# An antibody against an MbtH-like protein, side chain by side chain

How do you grip a surface where oily and polar groups lie side by side? Our target, a bacterial MbtH-like domain-containing protein, posed that problem with a patch of aromatic rings, prolines, arginines and exposed backbone. Burying a ring usually pays, whereas burying a charge or a backbone amide carries a cost unless the binder replaces the water it displaces.

Here is the target: MNNPFERDDIHYYALVNGEGQYSMWPTTIEVPEGWSVAHGPSDRQSCVEFIEHTWTDMRPKSLIDAMEGTTSSPPE

And here is the antibody Fv we started from: VH: EVQLVESGGGLVQPGGSLRLSCAASGFTFSDYWMNWVRQAPGKGLEWVSWIKDDGSETYYADSVKGRFTISRDNAKNSLSLQMNSLRDEDTAVYYCARSLGLSGDYGLAVWGQGTTVTVSS VL: DIQMTQSPSSVSASVGDRVTITCRASQGILNFLAWYQQKPGKAPKFLIYAAFALASGVPSRFSGSGSGTDFTLTISSLQPEDFATYYCLQLFDTPFTFGGGTKVEIK

Co-folded model of the target and the binder:
């Protein structure tokens, strides 16, 4: 699960977009437009664990809505 | 200027050995994780191995595990790949590559020109 | 191991065309994906990191998108210098694995 490249001196955000998708981003670079901080700053492991716990349906929200006709469970 | 230059390629028989070197310049070599990537003639790219910035950890693709050894000498700014028990399928251009930043997560940003290894009888 | 499936394997296109290349990961890799361009006899050139961030010096006609398992590289208006083979690379977990490549050829 963990990338063996993990370093103590590098911290990350877990980001979420309007499609309910998650990404990891280093804290030293400005957060890109369209993304919001969902977790962190923290180490790589903590961010990965947060995302794995939170993002259980990896389909983008727009696809989920098209397939089901309504919004699925809202993110927390 | 950031530069990586591979050397040590050549023709070798199956079962033979070869040692590749990569000379680094223009950056603080000891801050970066280093990688070897290869490409067989007419084929795609294959990641081979990486080594941590201080040399304390290494990882290998299954295809080379037990036969290849990655090492580094931070005092000499050099990366090495010792290749033993070579097979025909090891024929490729071998590239050394440096990660984008101090983290290895975001890509192999700097590449050498490659050195060619041919394993043939 | 995480398998990266790249499609199409080749595409014929004309200058000015919009070209879309996809990679699919066999499991979630978040945004730990890079894109490379390679011309014959040359080392790969770094294009995109973190699935969507342009590497330094890369023209704005290149863009990347995706997170999770499905990723896209787009060339908005193909130029003569863009005829090359393109590879994705996942860096989520070892062994790091490349896609099989997509050759973009002149029509």
């Amino acid at each position: 699960m963990n990338n063996p490249f993990e370093r103590d001196d590098i911290h990350y955000y877990a980001l979420v977009n309007g499609e309910g998708q998650y990404s990891m981003w280093p804290t030293t670079i400005e957060v890109p437009e369209g993304w919001s901080v969902a977790h962190g700053p923290s180490d790589r492991q903590s961010c990965v664990e947060f995302i794995e716990h939170t993002w259980t349906d990896m389909r983008p929200k727009s696809l989920i809505d098209a397939m089901e006709g309504t919004t699925s469970s809202p993110p927390e | 200027e950031v530069q990586l230059v591979e050397s040590g390629g050549g023709l070798v028989q199956p079962g033979g050995s070869l040692r590749l070197s990569c000379a680094a310049s223009g950056f603080t070599f000891s801050d970066y994780w280093m990688n070897w990537v290869r490409q067989a003639p007419g084929k795609g790219l294959e990641w081979v191995s990486w080594i941590k910035d201080d040399g304390s950890e290494t990882y290998y693709a299954d295809s080379v595990k037990g036969r290849f050894t990655i090492s580094r000498d931070n005092a000499k700014n050099s990366l090495s790949l010792q290749m033993n028990s070579l097979r025909d399928e090891d024929t490729a251009v071998y590239y050394c590559a440096r990660s984008l930043g101090l983290s290895g997560d975001y890509g192999l940003a700097v590449w050498g020109q490659g050195t060619t290894v041919t394993v043939s009888s | 191991d995480i398998q990266m499936t790249q499609s199409p394997s080749s595409v014929s296109a004309s200058v000015g065309d919009r070209v879309t290349i996809t990679c699919r990961a066999s499991q979630g890799i978040l945004n730990f994906l890079a894109w490379y361009q390679q011309k014959p006899g040359k080392a790969p050139k770094f294009l995109i990191y973190a699935a969507f961030a342009l590497a330094s010096g890369v023209p704005s006609r290149f863009s990347g998108s995706g997170s999770g398992t499905d990723f896209t590289l787009t060339i908005s208006s193909l130029q003569p210098e863009d005829f090359a083979t393109y590879y994705c690379l996942q860096l989520f977990d070892t062994p790091f694995t490349f896609g099989g490549g997509t050759k973009v050829e002149i029509k």

All the structures and binding effects you will meet were computed, not measured, and may be mistaken.

Each mutant was built from the best design so far, which I'll call the parent, and compared with it. Binder residues carry a VH or VL label, and unlabelled residues belong to the target. Numbering runs sequentially along each chain and follows no antibody scheme.

## CDR-H3 and CDR-L1

We began in CDR-H3 with VH L102->G, and predicted binding was unchanged. The leucine had only grazed target R7 and I10, and glycine made no lasting contact. A side chain that buried so little probably had little to lose. The starting design remained the parent.

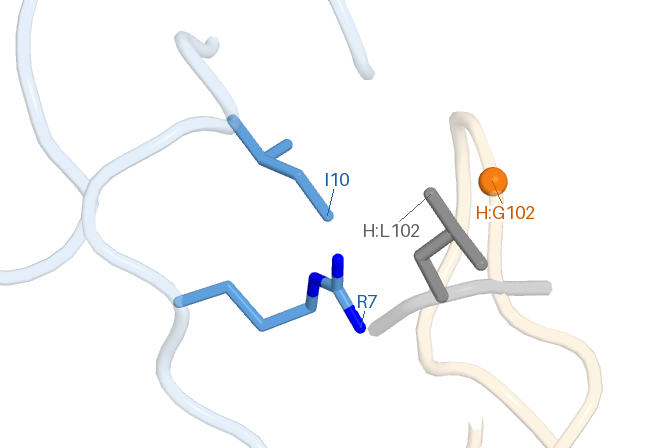
VH L102->G is shown near target R7 and I10, with the old side chain in gray, the new one in orange and target residues in blue. Only one of the repeated predictions is pictured each time, with dashes for its possible hydrogen bonds; the discussion ignores those that don't recur across predictions.

Further along the loop, VH G104->S together with VH D105->Y reduced predicted binding. The glycine had just brushed target F5, while the aspartate had made a hydrogen bond to Y12 and a salt bridge with R44. The mutant could not be placed reliably on the target, so its contacts were unknown. Losing the charge pair is a plausible cause, but serine might also have restricted the loop, and the swaps could not be judged separately.

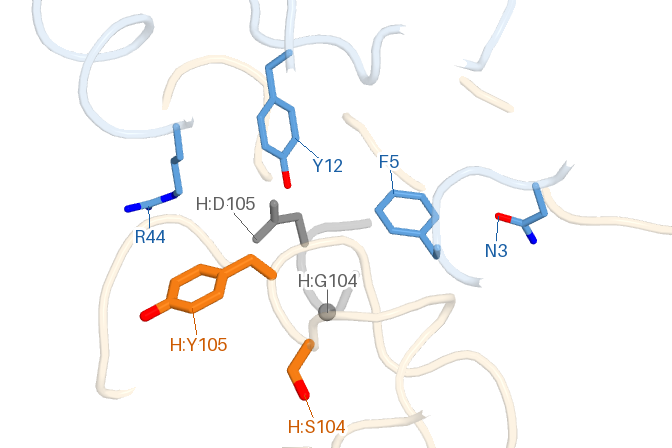
VH G104->S and VH D105->Y are shown with target N3, F5, Y12 and R44.

Over in CDR-L1, predicted binding was reduced by VL N31->F. The asparagine had rested against target S23 and hydrogen-bonded to the backbone of M24, both in a strand. No trustworthy arrangement emerged for the mutant. Phenylalanine is bulkier and its ring cannot supply that hydrogen bond, so I would infer that a small polar group suited this spot better.

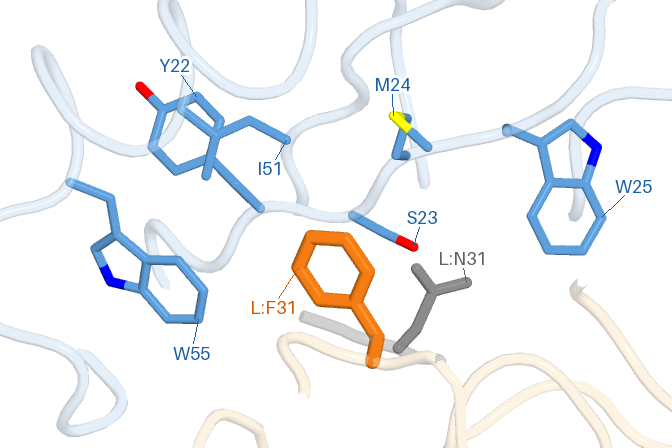
VL N31->F is shown among target Y22, S23, M24, W25, I51 and W55.

Back in CDR-H3, VH G104->W left predicted binding essentially unchanged. Where glycine had skimmed target F5, tryptophan lay against I29. The model had room for a large ring, then, but the added contact brought no clear benefit, and the swap was not kept.

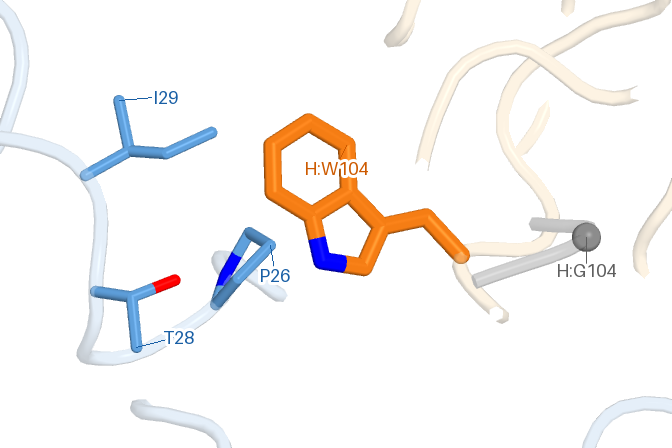
VH G104->W is shown with target P26, T28 and I29, with the old binder laid onto the new pose.

The next mutant combined VH D105->A in CDR-H3 with VL F32->E in CDR-L1, and its predicted binding was reduced. Alanine removed the carboxylate that had engaged target Y12 and R44, while glutamate put a charge where a ring had covered M24. Either could have hurt, and the modelled complex was too uncertain to say which.

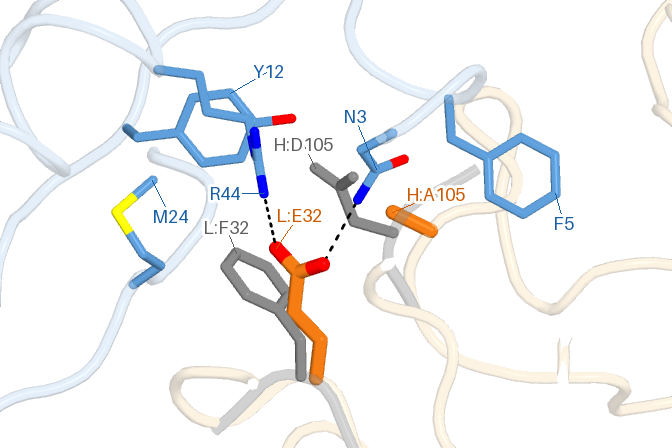
VH D105->A and VL F32->E are shown with target N3, F5, Y12, M24 and R44.

Pairing VL L30->Y in CDR-L1 with VL L91->T in CDR-L3 also reduced predicted binding. VL L30 had nestled against target M24 and I51, whereas VL L91 had scarcely reached N3 and R44. Again there was no dependable structure to inspect. Tyrosine may have crowded a space that fitted leucine, or threonine may have unsettled its own loop. Our parent was still the starting design.

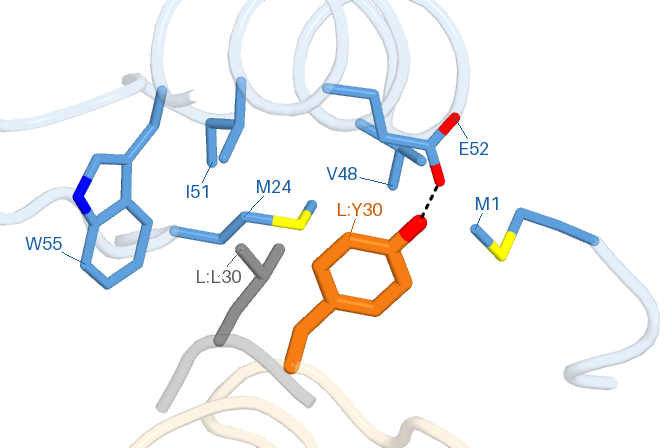
VL L30->Y is shown with target M1, M24, V48, I51, E52 and W55.

## Around the target's N-terminal loop

With VL F92->Y in CDR-L3, predicted binding stayed about the same. The phenylalanine had used its backbone to hydrogen-bond to target R44. Tyrosine instead leaned on M1 and bonded to that residue's backbone, while VL N31 gained packing against M24. This looked like an even trade, and the parent stood.

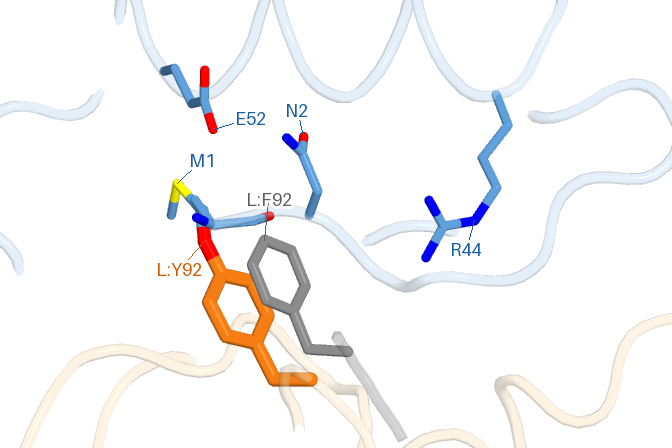
VL F92->Y is shown with target M1, N2, R44 and E52.

In CDR-H1, VH W33->Y improved predicted binding greatly. Tryptophan had lain against target F5, and tyrosine kept that contact while adding R7. A smaller ring with a polar tip plausibly fitted better where an aromatic residue and an arginine sat close together.

The changes spread across the interface. VH D105 now packed against target Y12, VH Y106 against W25 and VL N31 against M24, although VL S67 lost its hydrogen bond to the Y22 backbone. Some of the gain may therefore have come from the whole Fv seating more snugly. This mutant became the parent.

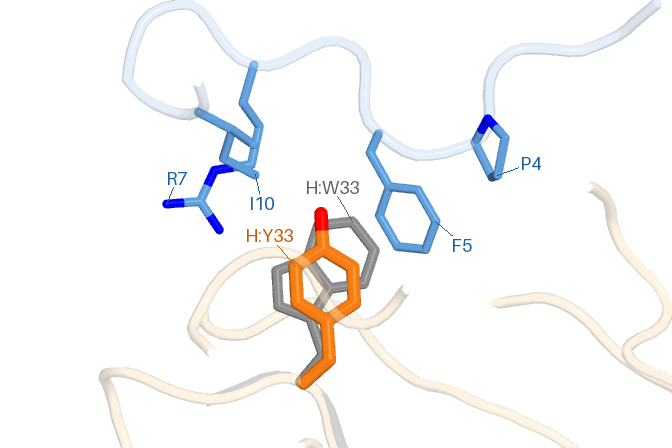
VH W33->Y is shown with target P4, F5, R7 and I10, with the old binder laid onto the new pose.

On that background, VL D93->S in CDR-L3 made no appreciable difference to predicted binding. Aspartate had made only glancing contact with target M1 and N2, and serine did the same with N2. The charge seemed to matter little at this fringe, and the swap was not carried forward.

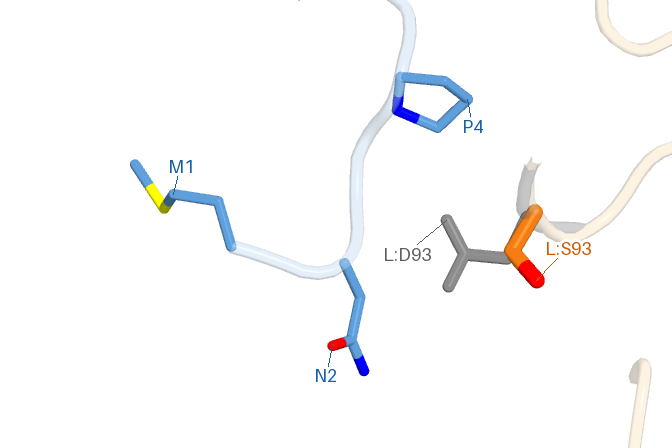
VL D93->S is shown with target M1, N2 and P4.

Then came VH S103->V in CDR-H3, and predicted binding was sharply reduced. In the parent, serine had sat against target I10. Valine met P26 instead, and the binder shifted on the target. VH Y33 lost its contact with R7, VH D53 its salt bridge to R7, and VH D105 its hydrogen bond to Y12.

VL F52 did pick up target S23, and VL S67 regained its bond to the Y22 backbone, but these evidently did not compensate. My reading is that a branched, nonpolar side chain could not sit where serine had, so a small swap disturbed contacts well beyond itself.

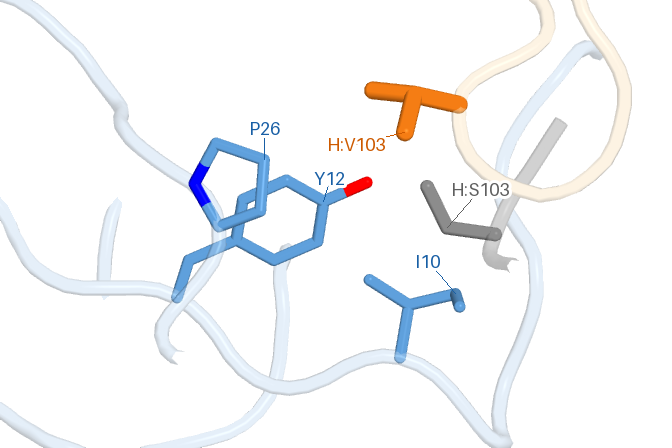
VH S103->V is shown with target I10, Y12 and P26.

## The target's strand surface

A large reduction in predicted binding followed when VH L100->Y in CDR-H3 was combined with VL A53->M in CDR-L2. The leucine had only lightly touched target I29, and the alanine had been tucked against W25. Both replacements were larger, so crowding is a reasonable guess. With no reliable placement of the mutant and neither swap tested alone, it remained a guess.

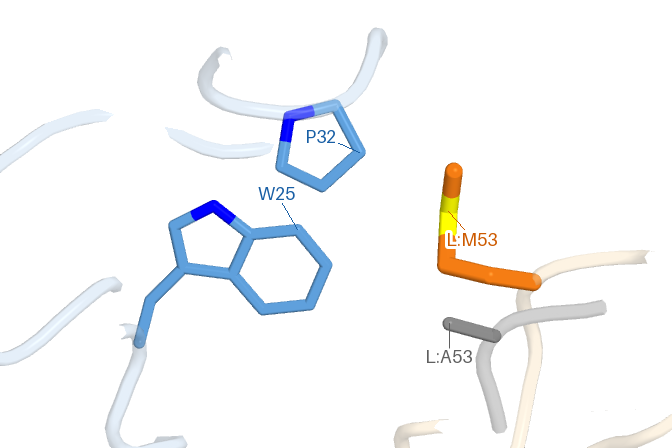
VL A53->M is shown with target W25 and P32.

VH Y106->F, in CDR-H3, improved predicted binding. Tyrosine had packed against target Y12, W25 and P26 and hydrogen-bonded to the backbone of M24 and W25. Phenylalanine gave up those bonds, kept the packing and extended it to M24.

Why might losing hydrogen bonds help? A hydroxyl must shed water to enter an interface, and imperfect bonds may not repay that cost. The plain ring may also have settled more comfortably among its hydrophobic neighbours. This mutant, still carrying VH Y33, became the parent.

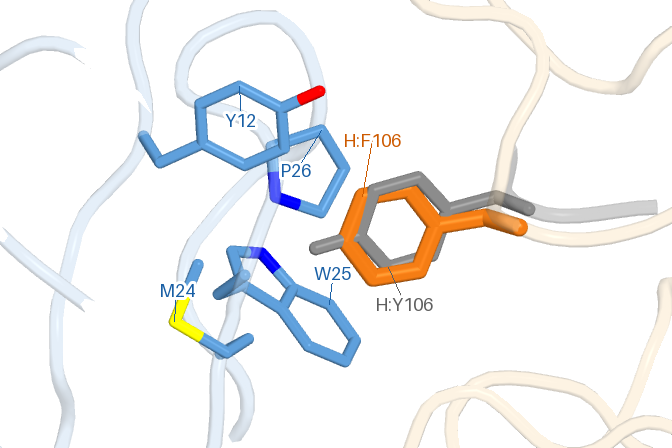
VH Y106->F is shown with target Y12, M24, W25 and P26.

## The neighbours of target F5 and W25

In CDR-L3, VL L91->D and VL F96->L came together, and predicted binding was improved. Their own contacts did not explain it: VL position 91 bonded to target R44 through its backbone both before and after, and VL position 96 stayed against F5. An aspartate near an arginine could be electrostatically helpful, but no salt bridge between them appeared.

The contacts that changed were in VH. VH Y33 gained a hydrogen bond to the backbone of target P4, VH S103 gained one to the backbone of F5, and VH L102 took over from VH S103 against I10. VH K52 lost its contact with R7. The pair may have let the loops resettle, though neither swap could be credited alone. Both passed into the new parent.

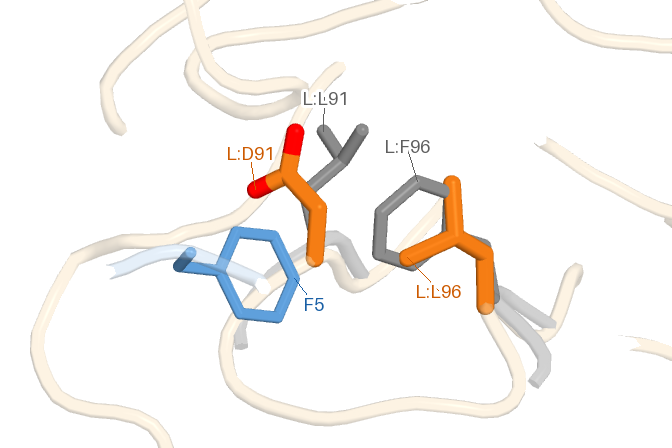
VL L91->D and VL F96->L are shown with target F5.

Predicted binding held steady with VH W50->M in CDR-H2. Methionine covered target P4 and F5 just as tryptophan had, suggesting that hydrophobic bulk mattered more here than an aromatic ring. The parent kept its tryptophan.

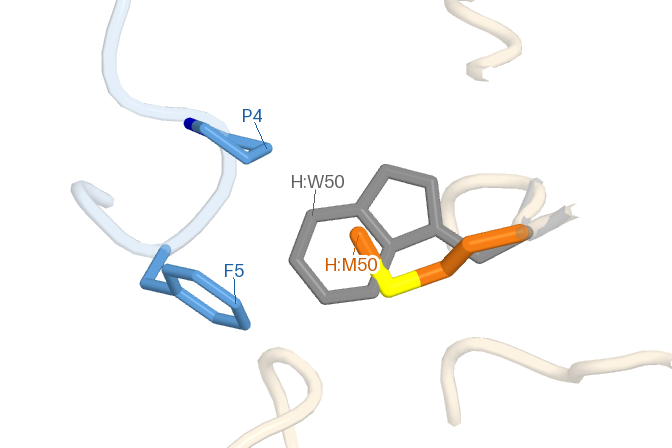
VH W50->M is shown with target P4 and F5.

In the framework beside CDR-L2, VL Y49->P strongly reduced predicted binding. Tyrosine had lain across target W25 and I29, whereas proline held no stable contact, and new packing between VL F52 and S23 did not make up the difference. Besides removing the ring, proline may have distorted the backbone leading into the loop. The swap was dropped.

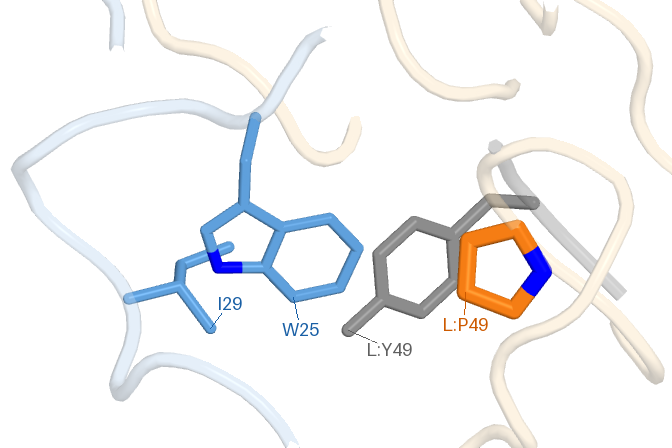
VL Y49->P is shown with target W25 and I29.

## The whole interface

The best design overall carried VH W33->Y, VH Y106->F, VL L91->D and VL F96->L, and its predicted binding was greatly improved over the start, with a confidently modelled interface.

Here is its sequence: VH: EVQLVESGGGLVQPGGSLRLSCAASGFTFSDYYMNWVRQAPGKGLEWVSWIKDDGSETYYADSVKGRFTISRDNAKNSLSLQMNSLRDEDTAVYYCARSLGLSGDFGLAVWGQGTTVTVSS VL: DIQMTQSPSSVSASVGDRVTITCRASQGILNFLAWYQQKPGKAPKFLIYAAFALASGVPSRFSGSGSGTDFTLTISSLQPEDFATYYCLQDFDTPLTFGGGTKVEIK

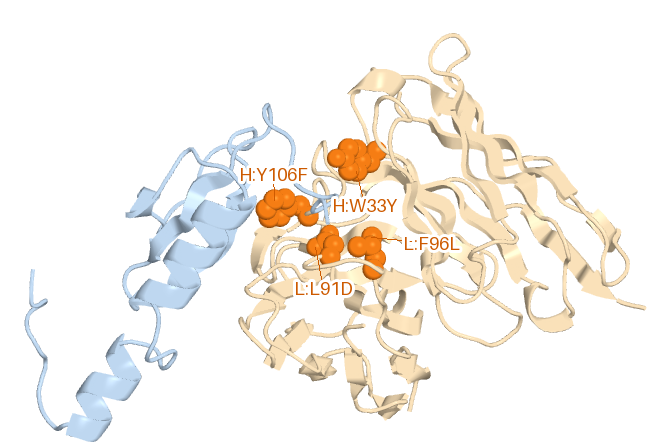
The final complex is shown with the target in pale blue, the binder in pale orange and the side chains that differ from the start as orange spheres.

So what did this target want? At its N-terminal loop, the predictions favored tyrosine at VH 33 against P4 and R7, with VH D53 pairing with R7. Hydrophobic cover for F5 came from VL L96 and from either tryptophan or methionine at VH 50. Near target Y12, they favored a small polar serine at VH 103 and retaining VH D105 opposite R44, although that aspartate was only ever replaced alongside another swap.

Along the strand, they favored phenylalanine at VH 106, asparagine at VL 31 to satisfy the M24 backbone, and tyrosine at VL 49 over W25 and I29. VL L30, VL F32, VL F52 and VL A53 supplied further nonpolar cover.

The predictions argued against valine at VH 103, phenylalanine at VL 31 and proline at VL 49. More tentatively, since the evidence came from paired swaps, they discouraged a negative charge at VL 32 and extra bulk at VL 30, VL 53 or VH 100. Overall, they favored nonpolar side chains sized to fit the target's rings, with polar groups placed where a backbone or an arginine could repay their burial.